Reading an antibody interface, one substitution at a time

Target, a molybdopterin oxidoreductase from Spirochaetaceae, possibly one domain of it: MTKNMTCIACPRGCLLTVTEENSNVTVKGNQCKKGISYGKQEILQPLRMLTTTVKTTHTVYPRVSVCLSKDIPLEDISKYLEVVNNITINENCIPGDILYKNILNKGVDLIATGEIKYDKK
Starting design, an antibody Fv with a heavy and a light variable domain: VH: EVQLQQSGPDLVKPGASVKISCKTSGYSSNNDNIHWVKQSHGKSLEWIGGIFFGAGITSYNQKFKDKATMTVDKSSSTGYMELRSLTSEDSAVYYCTRTGLGNPRYGALAYWGQGTLVTVSS VL: DIQMTQTTSSLSASLGDRVTITCSASQGIGKFLNWYQQKPDGTVKLLIYYADRLYSGVPSRFSGSGSGTDYSLTISNLEPEDIATYYCQQYEDSPLTFGGGTKLEIK

Here is the predicted structure of the unmutated complex.
Amino acid sequence: MTKNMTCIACPRGCLLTVTEENSNVTVKGNQCKKGISYGKQEILQPLRMLTTTVKTTHTVYPRVSVCLSKDIPLEDISKYLEVVNNITINENCIPGDILYKNILNKGVDLIATGEIKYDKK
Amino acid sequence: EVQLQQSGPDLVKPGASVKISCKTSGYSSNNDNIHWVKQSHGKSLEWIGGIFFGAGITSYNQKFKDKATMTVDKSSSTGYMELRSLTSEDSAVYYCTRTGLGNPRYGALAYWGQGTLVTVSS
Amino acid sequence: DIQMTQTTSSLSASLGDRVTITCSASQGIGKFLNWYQQKPDGTVKLLIYYADRLYSGVPSRFSGSGSGTDYSLTISNLEPEDIATYYCQQYEDSPLTFGGGTKLEIK
Repeated sequence: MTKNMTCIACPRGCLLTVTEENSNVTVKGNQCKKGISYGKQEILQPLRMLTTTVKTTHTVYPRVSVCLSKDIPLEDISKYLEVVNNITINENCIPGDILYKNILNKGVDLIATGEIKYDKK
Repeated sequence: EVQLQQSGPDLVKPGASVKISCKTSGYSSNNDNIHWVKQSHGKSLEWIGGIFFGAGITSYNQKFKDKATMTVDKSSSTGYMELRSLTSEDSAVYYCTRTGLGNPRYGALAYWGQGTLVTVSS
Repeated sequence: DIQMTQTTSSLSASLGDRVTITCSASQGIGKFLNWYQQKPDGTVKLLIYYADRLYSGVPSRFSGSGSGTDYSLTISNLEPEDIATYYCQQYEDSPLTFGGGTKLEIK
């Protein structure tokens, strides 16, 4: 199996050719060691950052933007979405706030990327 | 009022298996974890693992990965933990807990069952 | 794994005393720490979450403090029903881990 991909492990953005044959993975086109690791990871177990929104109780802003604290296996996206879709925020938050610690008990946090302020001046 | 009712107590022979139930009342959401905790006599609490009720997604303490199997039945609001290949080292009180929906941000174990005594004797 | 240490395994105090129970983590845990009370009959209750937040229905004589690696639970006016073992527990990372417990006895 062979895939062409853009390396995002460093600023160079190398075009990689990654080949998996039996138990062997080869990476070509990398200009640094990080390209090798990136290519192997991508063909064996793709990782993705999940960015989405969660519900709020705010009458004007019914949702707030969020992300996960680390990349997760692509195959797990739907599992994380199931949890996140059932969360409702009812207090102030600012970008960077942890909204759910250690979600699914796998060391991954849910982090606000937007802001919600309830009316109290 | 939220209550977690556990099955047991259980007296079992070495090598057998036991399955502990944990039924939730006063709380019908599928949107939190059930955690299982072991306490051997005179010892501290040990986290066995957690299972997300809605999706059945499990995470085990490595120490218990080959000992425990957690499952859920959403329709009855009941979680289960099966302990297999029992030895005297497995004699303990086992608690189920739920985090609840009130504080998803902080991951606290807000609700606790009464505990299930498992005794493994030859 | 993050180790939680409660160096005092048992503690005796008089009714009305102010008691402090300490807990330390093997690494920073960002205030992701809970305190639990286990009564002699085995009943376990959450007292404090996020290091210093009082759980609903818990008497106000209980309070928590700390940050980084060092945390404490304080009981400001010891009552007879406070006879119990107290556990700290971190949830910064998996596996969840508990301290060894501090047994509180009243003279």

Residues are numbered sequentially along each chain as shown. Each structure here is a computer model, and each binding effect is a prediction scored from such models, not a measurement.

The target site combines a helix carrying K79, E82, V83 and N86 with loops running from I87 and E91 through N92, D97, I98, L99, Y100, K101 and N102 to L104, N105 and K106. It is a mixed surface: acids, lysines, asparagines and a few nonpolar patches.

In the starting model, heavy-chain F52 and I57 cover V83, K79 and L104 of the target. Heavy-chain N31 hydrogen-bonds to N86, N33 to N105, and S59 to the backbone of N105, while W47 also rests on N105. Heavy-chain P104 lies against Y100, and R105 forms salt bridges with E91 and D97. On the light chain, F32 covers I98 and K101, Y91 lies on K101, E92 pairs with K101, and S94 hydrogen-bonds to N102 and to the backbone of N105. This design is the first reference; a variant replaces it only if predicted better.

True or false: compared with the reference, light-chain F32L changes binding to the target very little.
Prediction: False; binding deteriorates. In the reference, F32 in CDR-L1 lies against target I98 and K101. The leucine has no confidently modelled placement, so its contacts can't be compared. Leucine is still nonpolar, so the likely loss is the broad aromatic face. The reference stays.

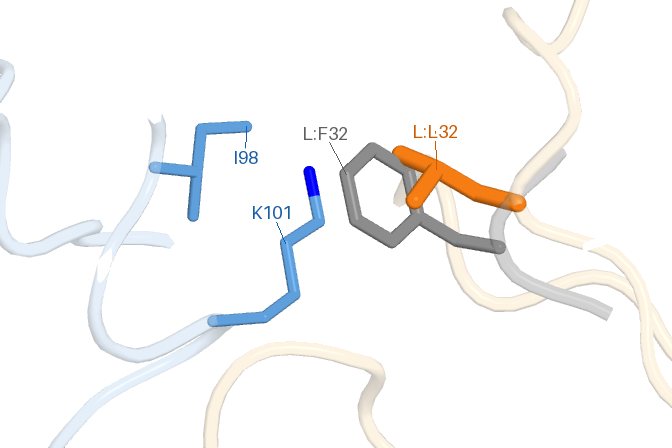
Close-up of light-chain F32L, with the old side chain in gray, the new one in orange and target residues I98 and K101 in blue. These views use one predicted model apiece and draw its polar contacts as dashes; the text goes by what most predictions agree on, which may be fewer bonds.

Would swapping the reference for the heavy-chain P104R variant improve our hit against the target?
Prediction: No, it's a lateral change. P104 in CDR-H3 touches target Y100. R104 keeps that contact, hydrogen-bonds to the backbone of T88 and pairs backbone to backbone with K101. Elsewhere, F52 trades L104 for N86 and Y100, N33 gains a hydrogen bond to Y100, and light-chain E92 loses its packing on K101. The gains and losses may simply offset each other. The reference stays.

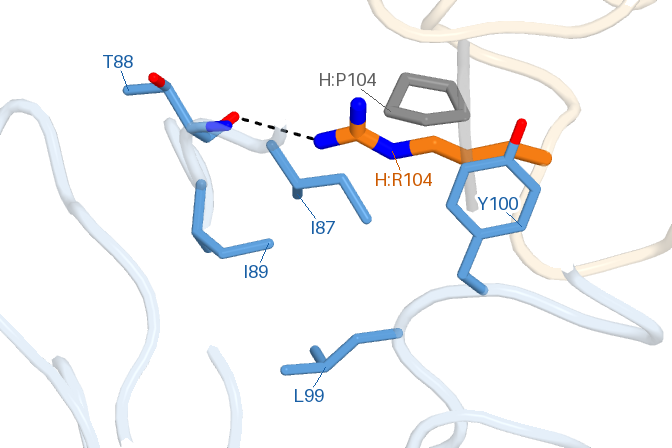
Close-up of heavy-chain P104R, with target residues I87, T88, I89, L99 and Y100.

Tag the heavy-chain F52M variant with one of: better, worse, tie.
Prediction: Worse. F52 in CDR-H2 covers target V83 and L104. Methionine is also nonpolar, but the model can't place it with confidence, so the new contacts are unknown. Losing the aromatic ring is a plausible reason. The substitution is not kept.

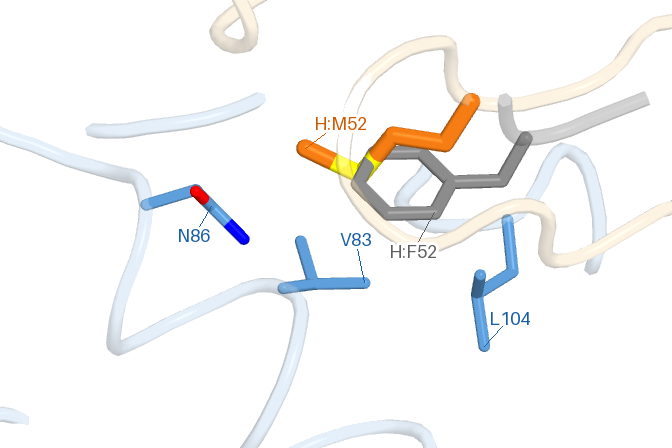
Close-up of heavy-chain F52M, with target residues V83, N86 and L104.

True or false: compared with the reference, heavy-chain F52W changes binding to the target very little.
Prediction: True. At the same CDR-H2 position, tryptophan still covers target V83 but no longer packs on L104. It is larger than phenylalanine and also aromatic, which may be why it holds level where methionine does not. A tie does not displace the reference.

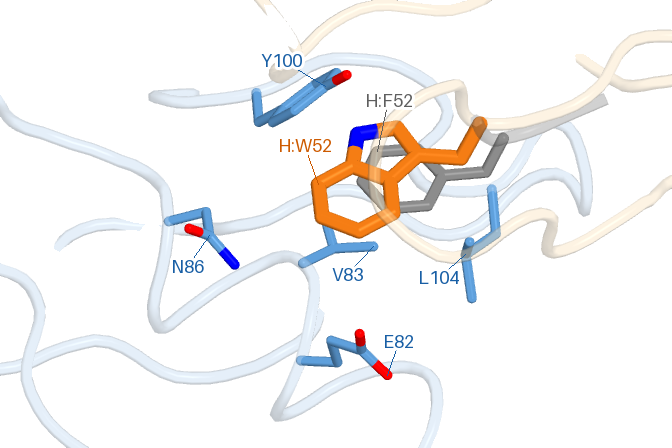
Close-up of heavy-chain F52W, with target residues E82, V83, N86, Y100 and L104.

Would swapping the reference for the light-chain Y91K variant improve our hit against the target?
Prediction: No, a setback. Y91 in CDR-L3 lies on target K101. K91 instead packs on N102, and its backbone hydrogen-bonds there. Heavy-chain R105 gains a backbone-to-backbone bond with K101, while heavy-chain N33 loses its bond to N105. A likely problem is charge: the substitution brings a second positive group near K101 and gives up an aromatic ring. The reference stays.

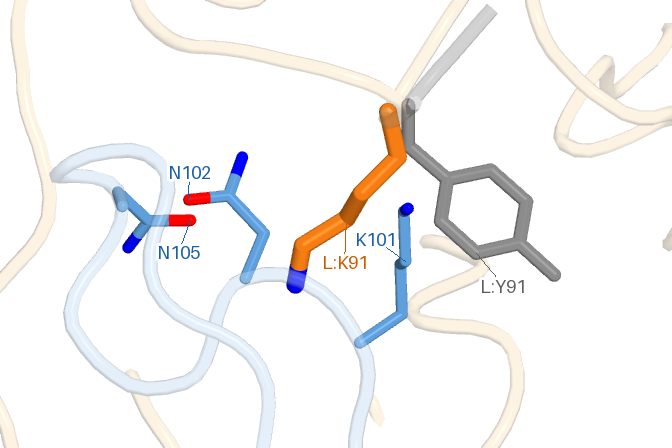
Close-up of light-chain Y91K, with target residues K101, N102 and N105.

Tag the heavy-chain A55G variant with one of: better, worse, tie.
Prediction: Tie. A55 in CDR-H2 only grazes target E82, and G55 only grazes E82 and K79. Nearby, F52 comes to rest on E82 and S59 on K106. Removing one small methyl group from a marginal contact probably costs little. The reference is unchanged.

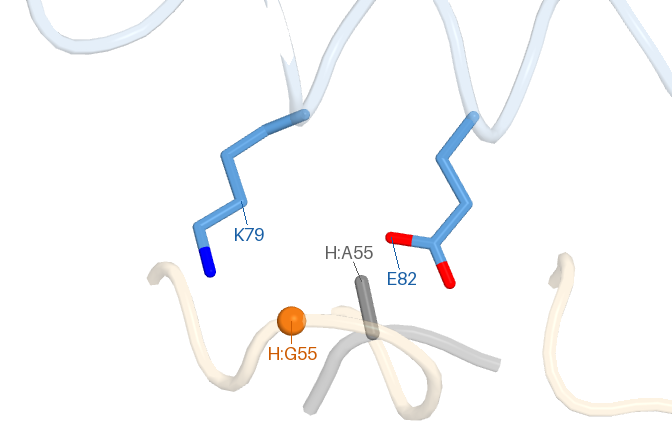
Close-up of heavy-chain A55G, with target residues K79 and E82.

True or false: compared with the reference, heavy-chain A55R changes binding to the target very little.
Prediction: True, though the binder now sits differently on the target. R55 forms salt bridges with E91 and D97, hydrogen-bonds to the backbone of N92 and packs on L99. Arginine's charge suits those acids, but because the whole pose differs, the new contacts can't be counted as a simple addition to the old ones. The reference stays.

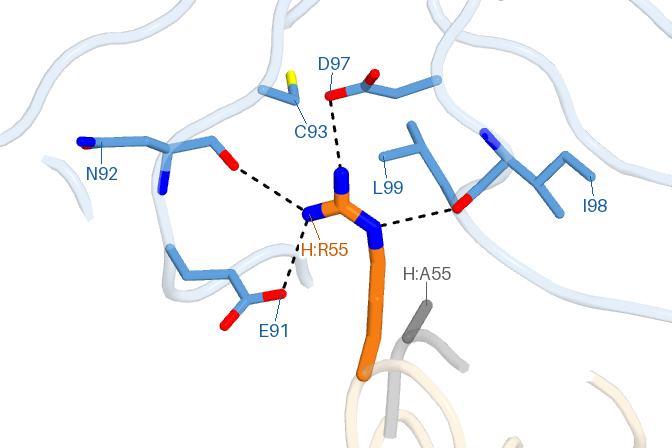
Close-up of heavy-chain A55R, with the old binder laid onto the new pose and target residues E91, N92, C93, D97, I98 and L99.

Would swapping the reference for the heavy-chain N31T variant improve our hit against the target?
Prediction: No, it's a lateral change. N31 in CDR-H1 both touches target N86 and hydrogen-bonds to it; T31 keeps the touch and loses the bond. Light-chain S94 also loses its bond to N102. Neither bond seems to carry much weight here, perhaps because the surrounding contacts remain. The substitution is not carried forward.

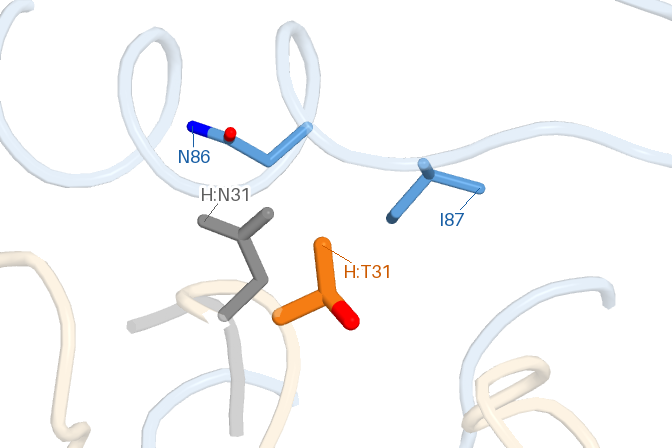
Close-up of heavy-chain N31T, with target residues N86 and I87.

Tag the heavy-chain S59V variant with one of: better, worse, tie.
Prediction: Worse, by a large margin. The S59 side chain in CDR-H2 hydrogen-bonds to the backbone of target N105 and packs on that residue. Valine is similar in size but has no polar group to make the bond, which probably explains much of the loss. No confident placement is modelled for V59, so its actual contacts are unknown. The reference stays.

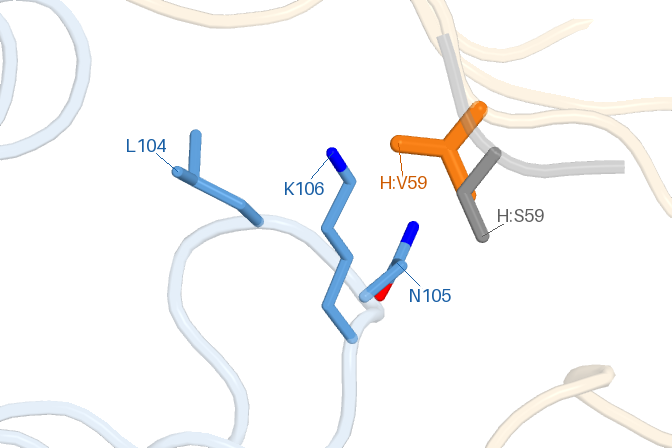
Close-up of heavy-chain S59V, with target residues L104, N105 and K106.

True or false: compared with the reference, heavy-chain T58R changes binding to the target very little.
Prediction: True. T58 in CDR-H2 reaches target K106 through its backbone, with a hydrogen bond that is absent once R58 is in place. The arginine only grazes K106, and light-chain S94 loses its bond to N102. Like charges give arginine little to gain beside a lysine, yet the predicted cost is small too. The reference stays.

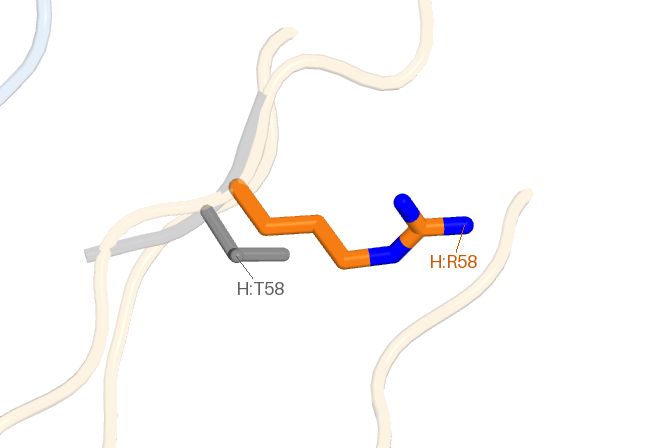
Close-up of heavy-chain T58R, where no target residue is close enough to be drawn.

Would swapping the reference for the light-chain L96D variant improve our hit against the target?
Prediction: No, a setback. L96 in CDR-L3 makes only a slight contact with target N102, and D96 makes no lasting one. The S94 bond to N102 goes as well, but N31T and T58R lose that bond without a predicted penalty, so it is a poor explanation. Replacing a nonpolar side chain with a charged one may be the trouble, though the contacts don't settle it. The reference stays.

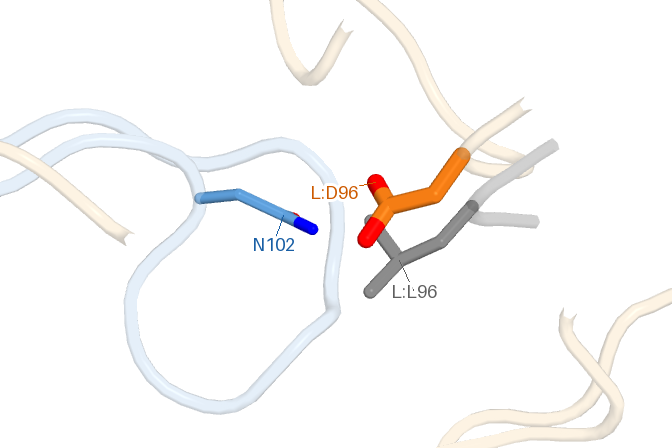
Close-up of light-chain L96D, with target residue N102.

Tag the heavy-chain P104L variant with one of: better, worse, tie.
Prediction: Better. L104 keeps the contact with target Y100 and adds a backbone-to-backbone hydrogen bond with K101. N33 now bonds to Y100, N31 touches I87 and F52 touches N86; in exchange, F52 leaves L104, light-chain E92 loses its packing on K101, and S94 loses its bond to N102. P104R shares the K101 and Y100 bonds but only ties, so leucine's nonpolar side chain beside an aromatic residue may make the difference. This variant becomes the new reference.

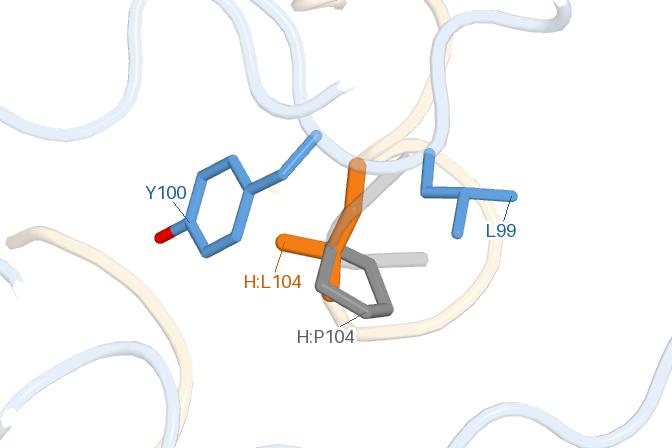
Close-up of heavy-chain P104L, with target residues L99 and Y100.

True or false: compared with the new reference, heavy-chain D32Q changes binding to the target very little.
Prediction: False; binding deteriorates badly. D32 in CDR-H1 only grazes target Y100, and Q32 has no confident placement, so the contacts don't explain so large a drop. What plainly changes is the loss of a negative charge. The P104L reference stays.

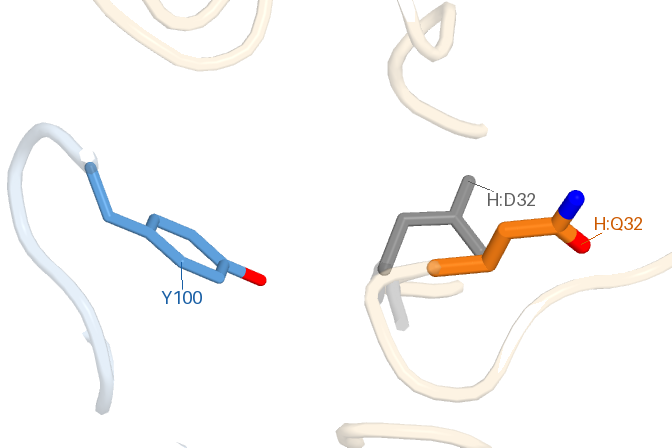
Close-up of heavy-chain D32Q, with the variant laid onto the earlier design's pose and target residue Y100.

Would swapping the reference for the heavy-chain D32K variant improve our hit against the target?
Prediction: No, a severe setback. Lysine reverses the charge at the same position and, like glutamine, has no confident placement. Both substitutions remove the acid and both are predicted far worse, which suggests that the acid matters, although its slight contact with target Y100 doesn't show how. The reference stays.

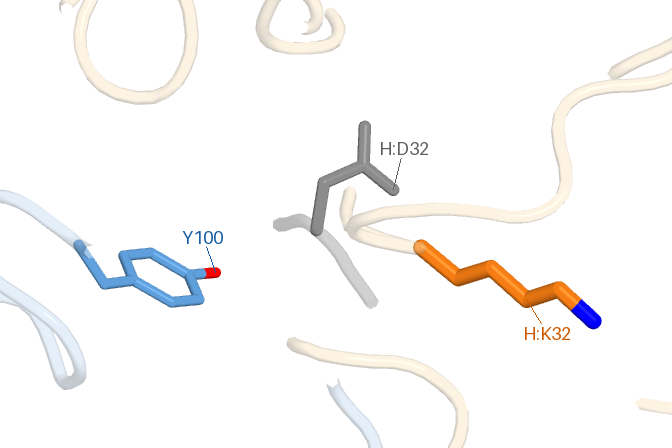
Close-up of heavy-chain D32K, with the variant laid onto the earlier design's pose and target residue Y100.

Tag the heavy-chain G50L variant with one of: better, worse, tie.
Prediction: Worse, and by a wide margin. G50 in CDR-H2 only grazes target N105, whereas L50 packs on L104. Light-chain S94 gains a bond to N105 but leaves K106, Y91 leaves N102, and heavy-chain N31 leaves I87. A bulky side chain in place of glycine probably disturbs its surroundings more than its one nonpolar contact repays. The reference stays.

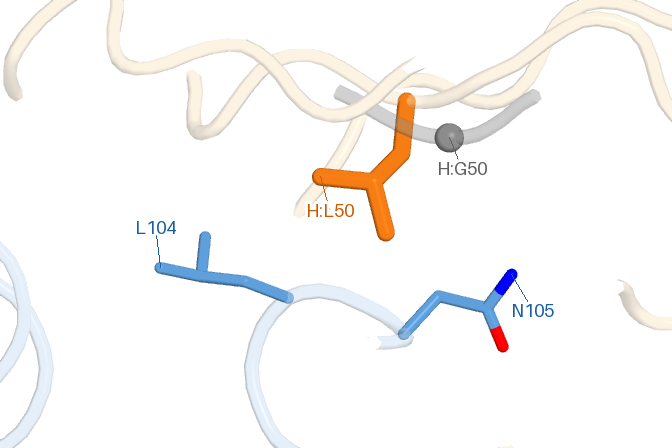
Close-up of heavy-chain G50L, with target residues L104 and N105.

True or false: compared with the reference, heavy-chain G107P changes binding to the target very little.
Prediction: False; binding improves. G107 in CDR-H3 has no lasting target contact, while P107 packs on K101. Light-chain Y91 leaves K101 but hydrogen-bonds to N102 through its backbone and also bonds to N105. Proline offers a surface that glycine lacks, which may help, along with the new Y91 bonds. The variant, now carrying P104L/G107P, becomes the reference.

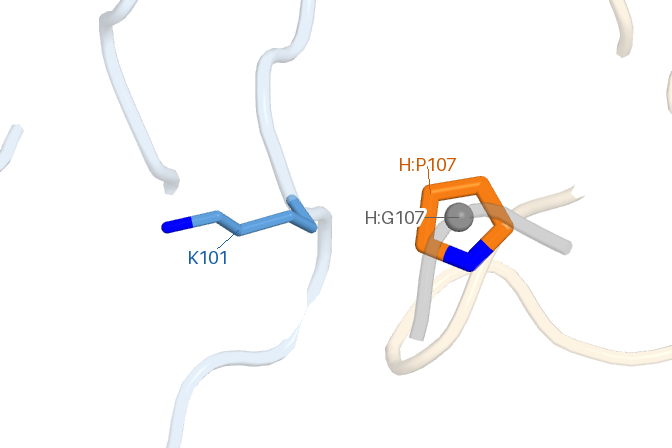
Close-up of heavy-chain G107P, with target residue K101.

Would swapping the reference for the heavy-chain I57V variant improve our hit against the target?
Prediction: No, it's a lateral change. I57 in CDR-H2 packs on target K79 and L104, and V57 keeps both contacts. The two side chains are nonpolar and differ little in size, which fits the tie. The reference stays.

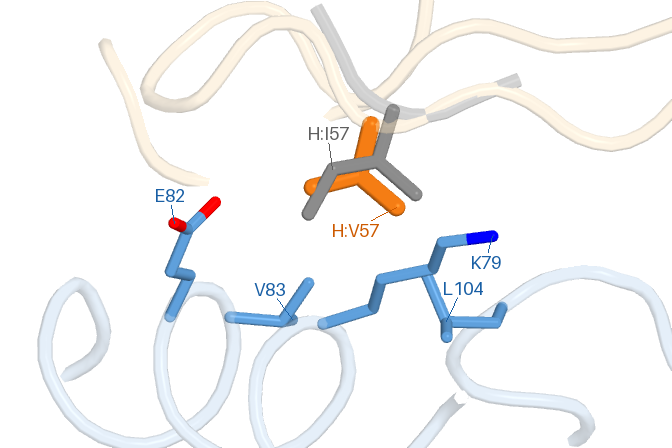
Close-up of heavy-chain I57V, with target residues K79, E82, V83 and L104.

The best design overall is therefore the P104L/G107P heavy chain with the original light chain. It is predicted to bind far better than the starting design, though its interface is modelled with only moderate confidence.

Final design: VH: EVQLQQSGPDLVKPGASVKISCKTSGYSSNNDNIHWVKQSHGKSLEWIGGIFFGAGITSYNQKFKDKATMTVDKSSSTGYMELRSLTSEDSAVYYCTRTGLGNLRYPALAYWGQGTLVTVSS VL: DIQMTQTTSSLSASLGDRVTITCSASQGIGKFLNWYQQKPDGTVKLLIYYADRLYSGVPSRFSGSGSGTDYSLTISNLEPEDIATYYCQQYEDSPLTFGGGTKLEIK

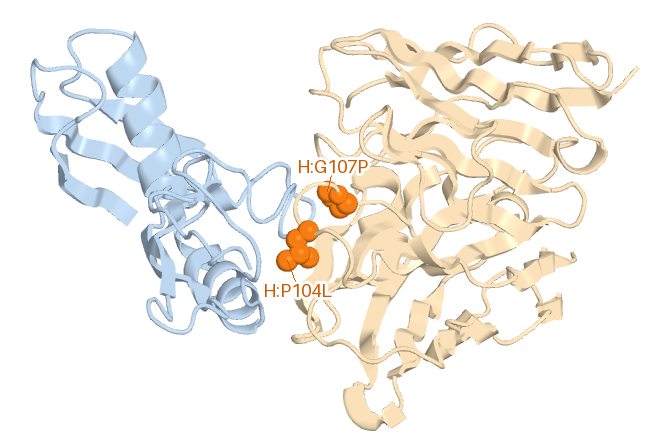
The whole final complex, with the target in pale blue, the binder in pale orange and the side chains that differ from the start as orange spheres.

What does this target want from a binder? Around Y100 and K101, the predictions favor leucine at heavy-chain 104 and proline at 107, with aromatic side chains at light-chain 32 and 91. Lysine at light-chain 91 is best avoided so close to K101. Over V83, heavy-chain 52 should stay aromatic: phenylalanine and tryptophan are level, and methionine is worse. Heavy-chain 57 accepts isoleucine or valine against K79 and L104.

At N105, keep the small polar serine at heavy-chain 59 and the glycine at 50. Keep the aspartate at heavy-chain 32 as well, even though the models don't show why it matters, and avoid an acid at light-chain 96. Heavy-chain R105, which bridges E91 and D97 in the final model, and light-chain E92, which pairs with K101, match the target's charges, but neither was varied, so their importance is only inferred. Heavy-chain 31, 55 and 58 tolerate the substitutions tried, which makes them less promising places to look for a gain.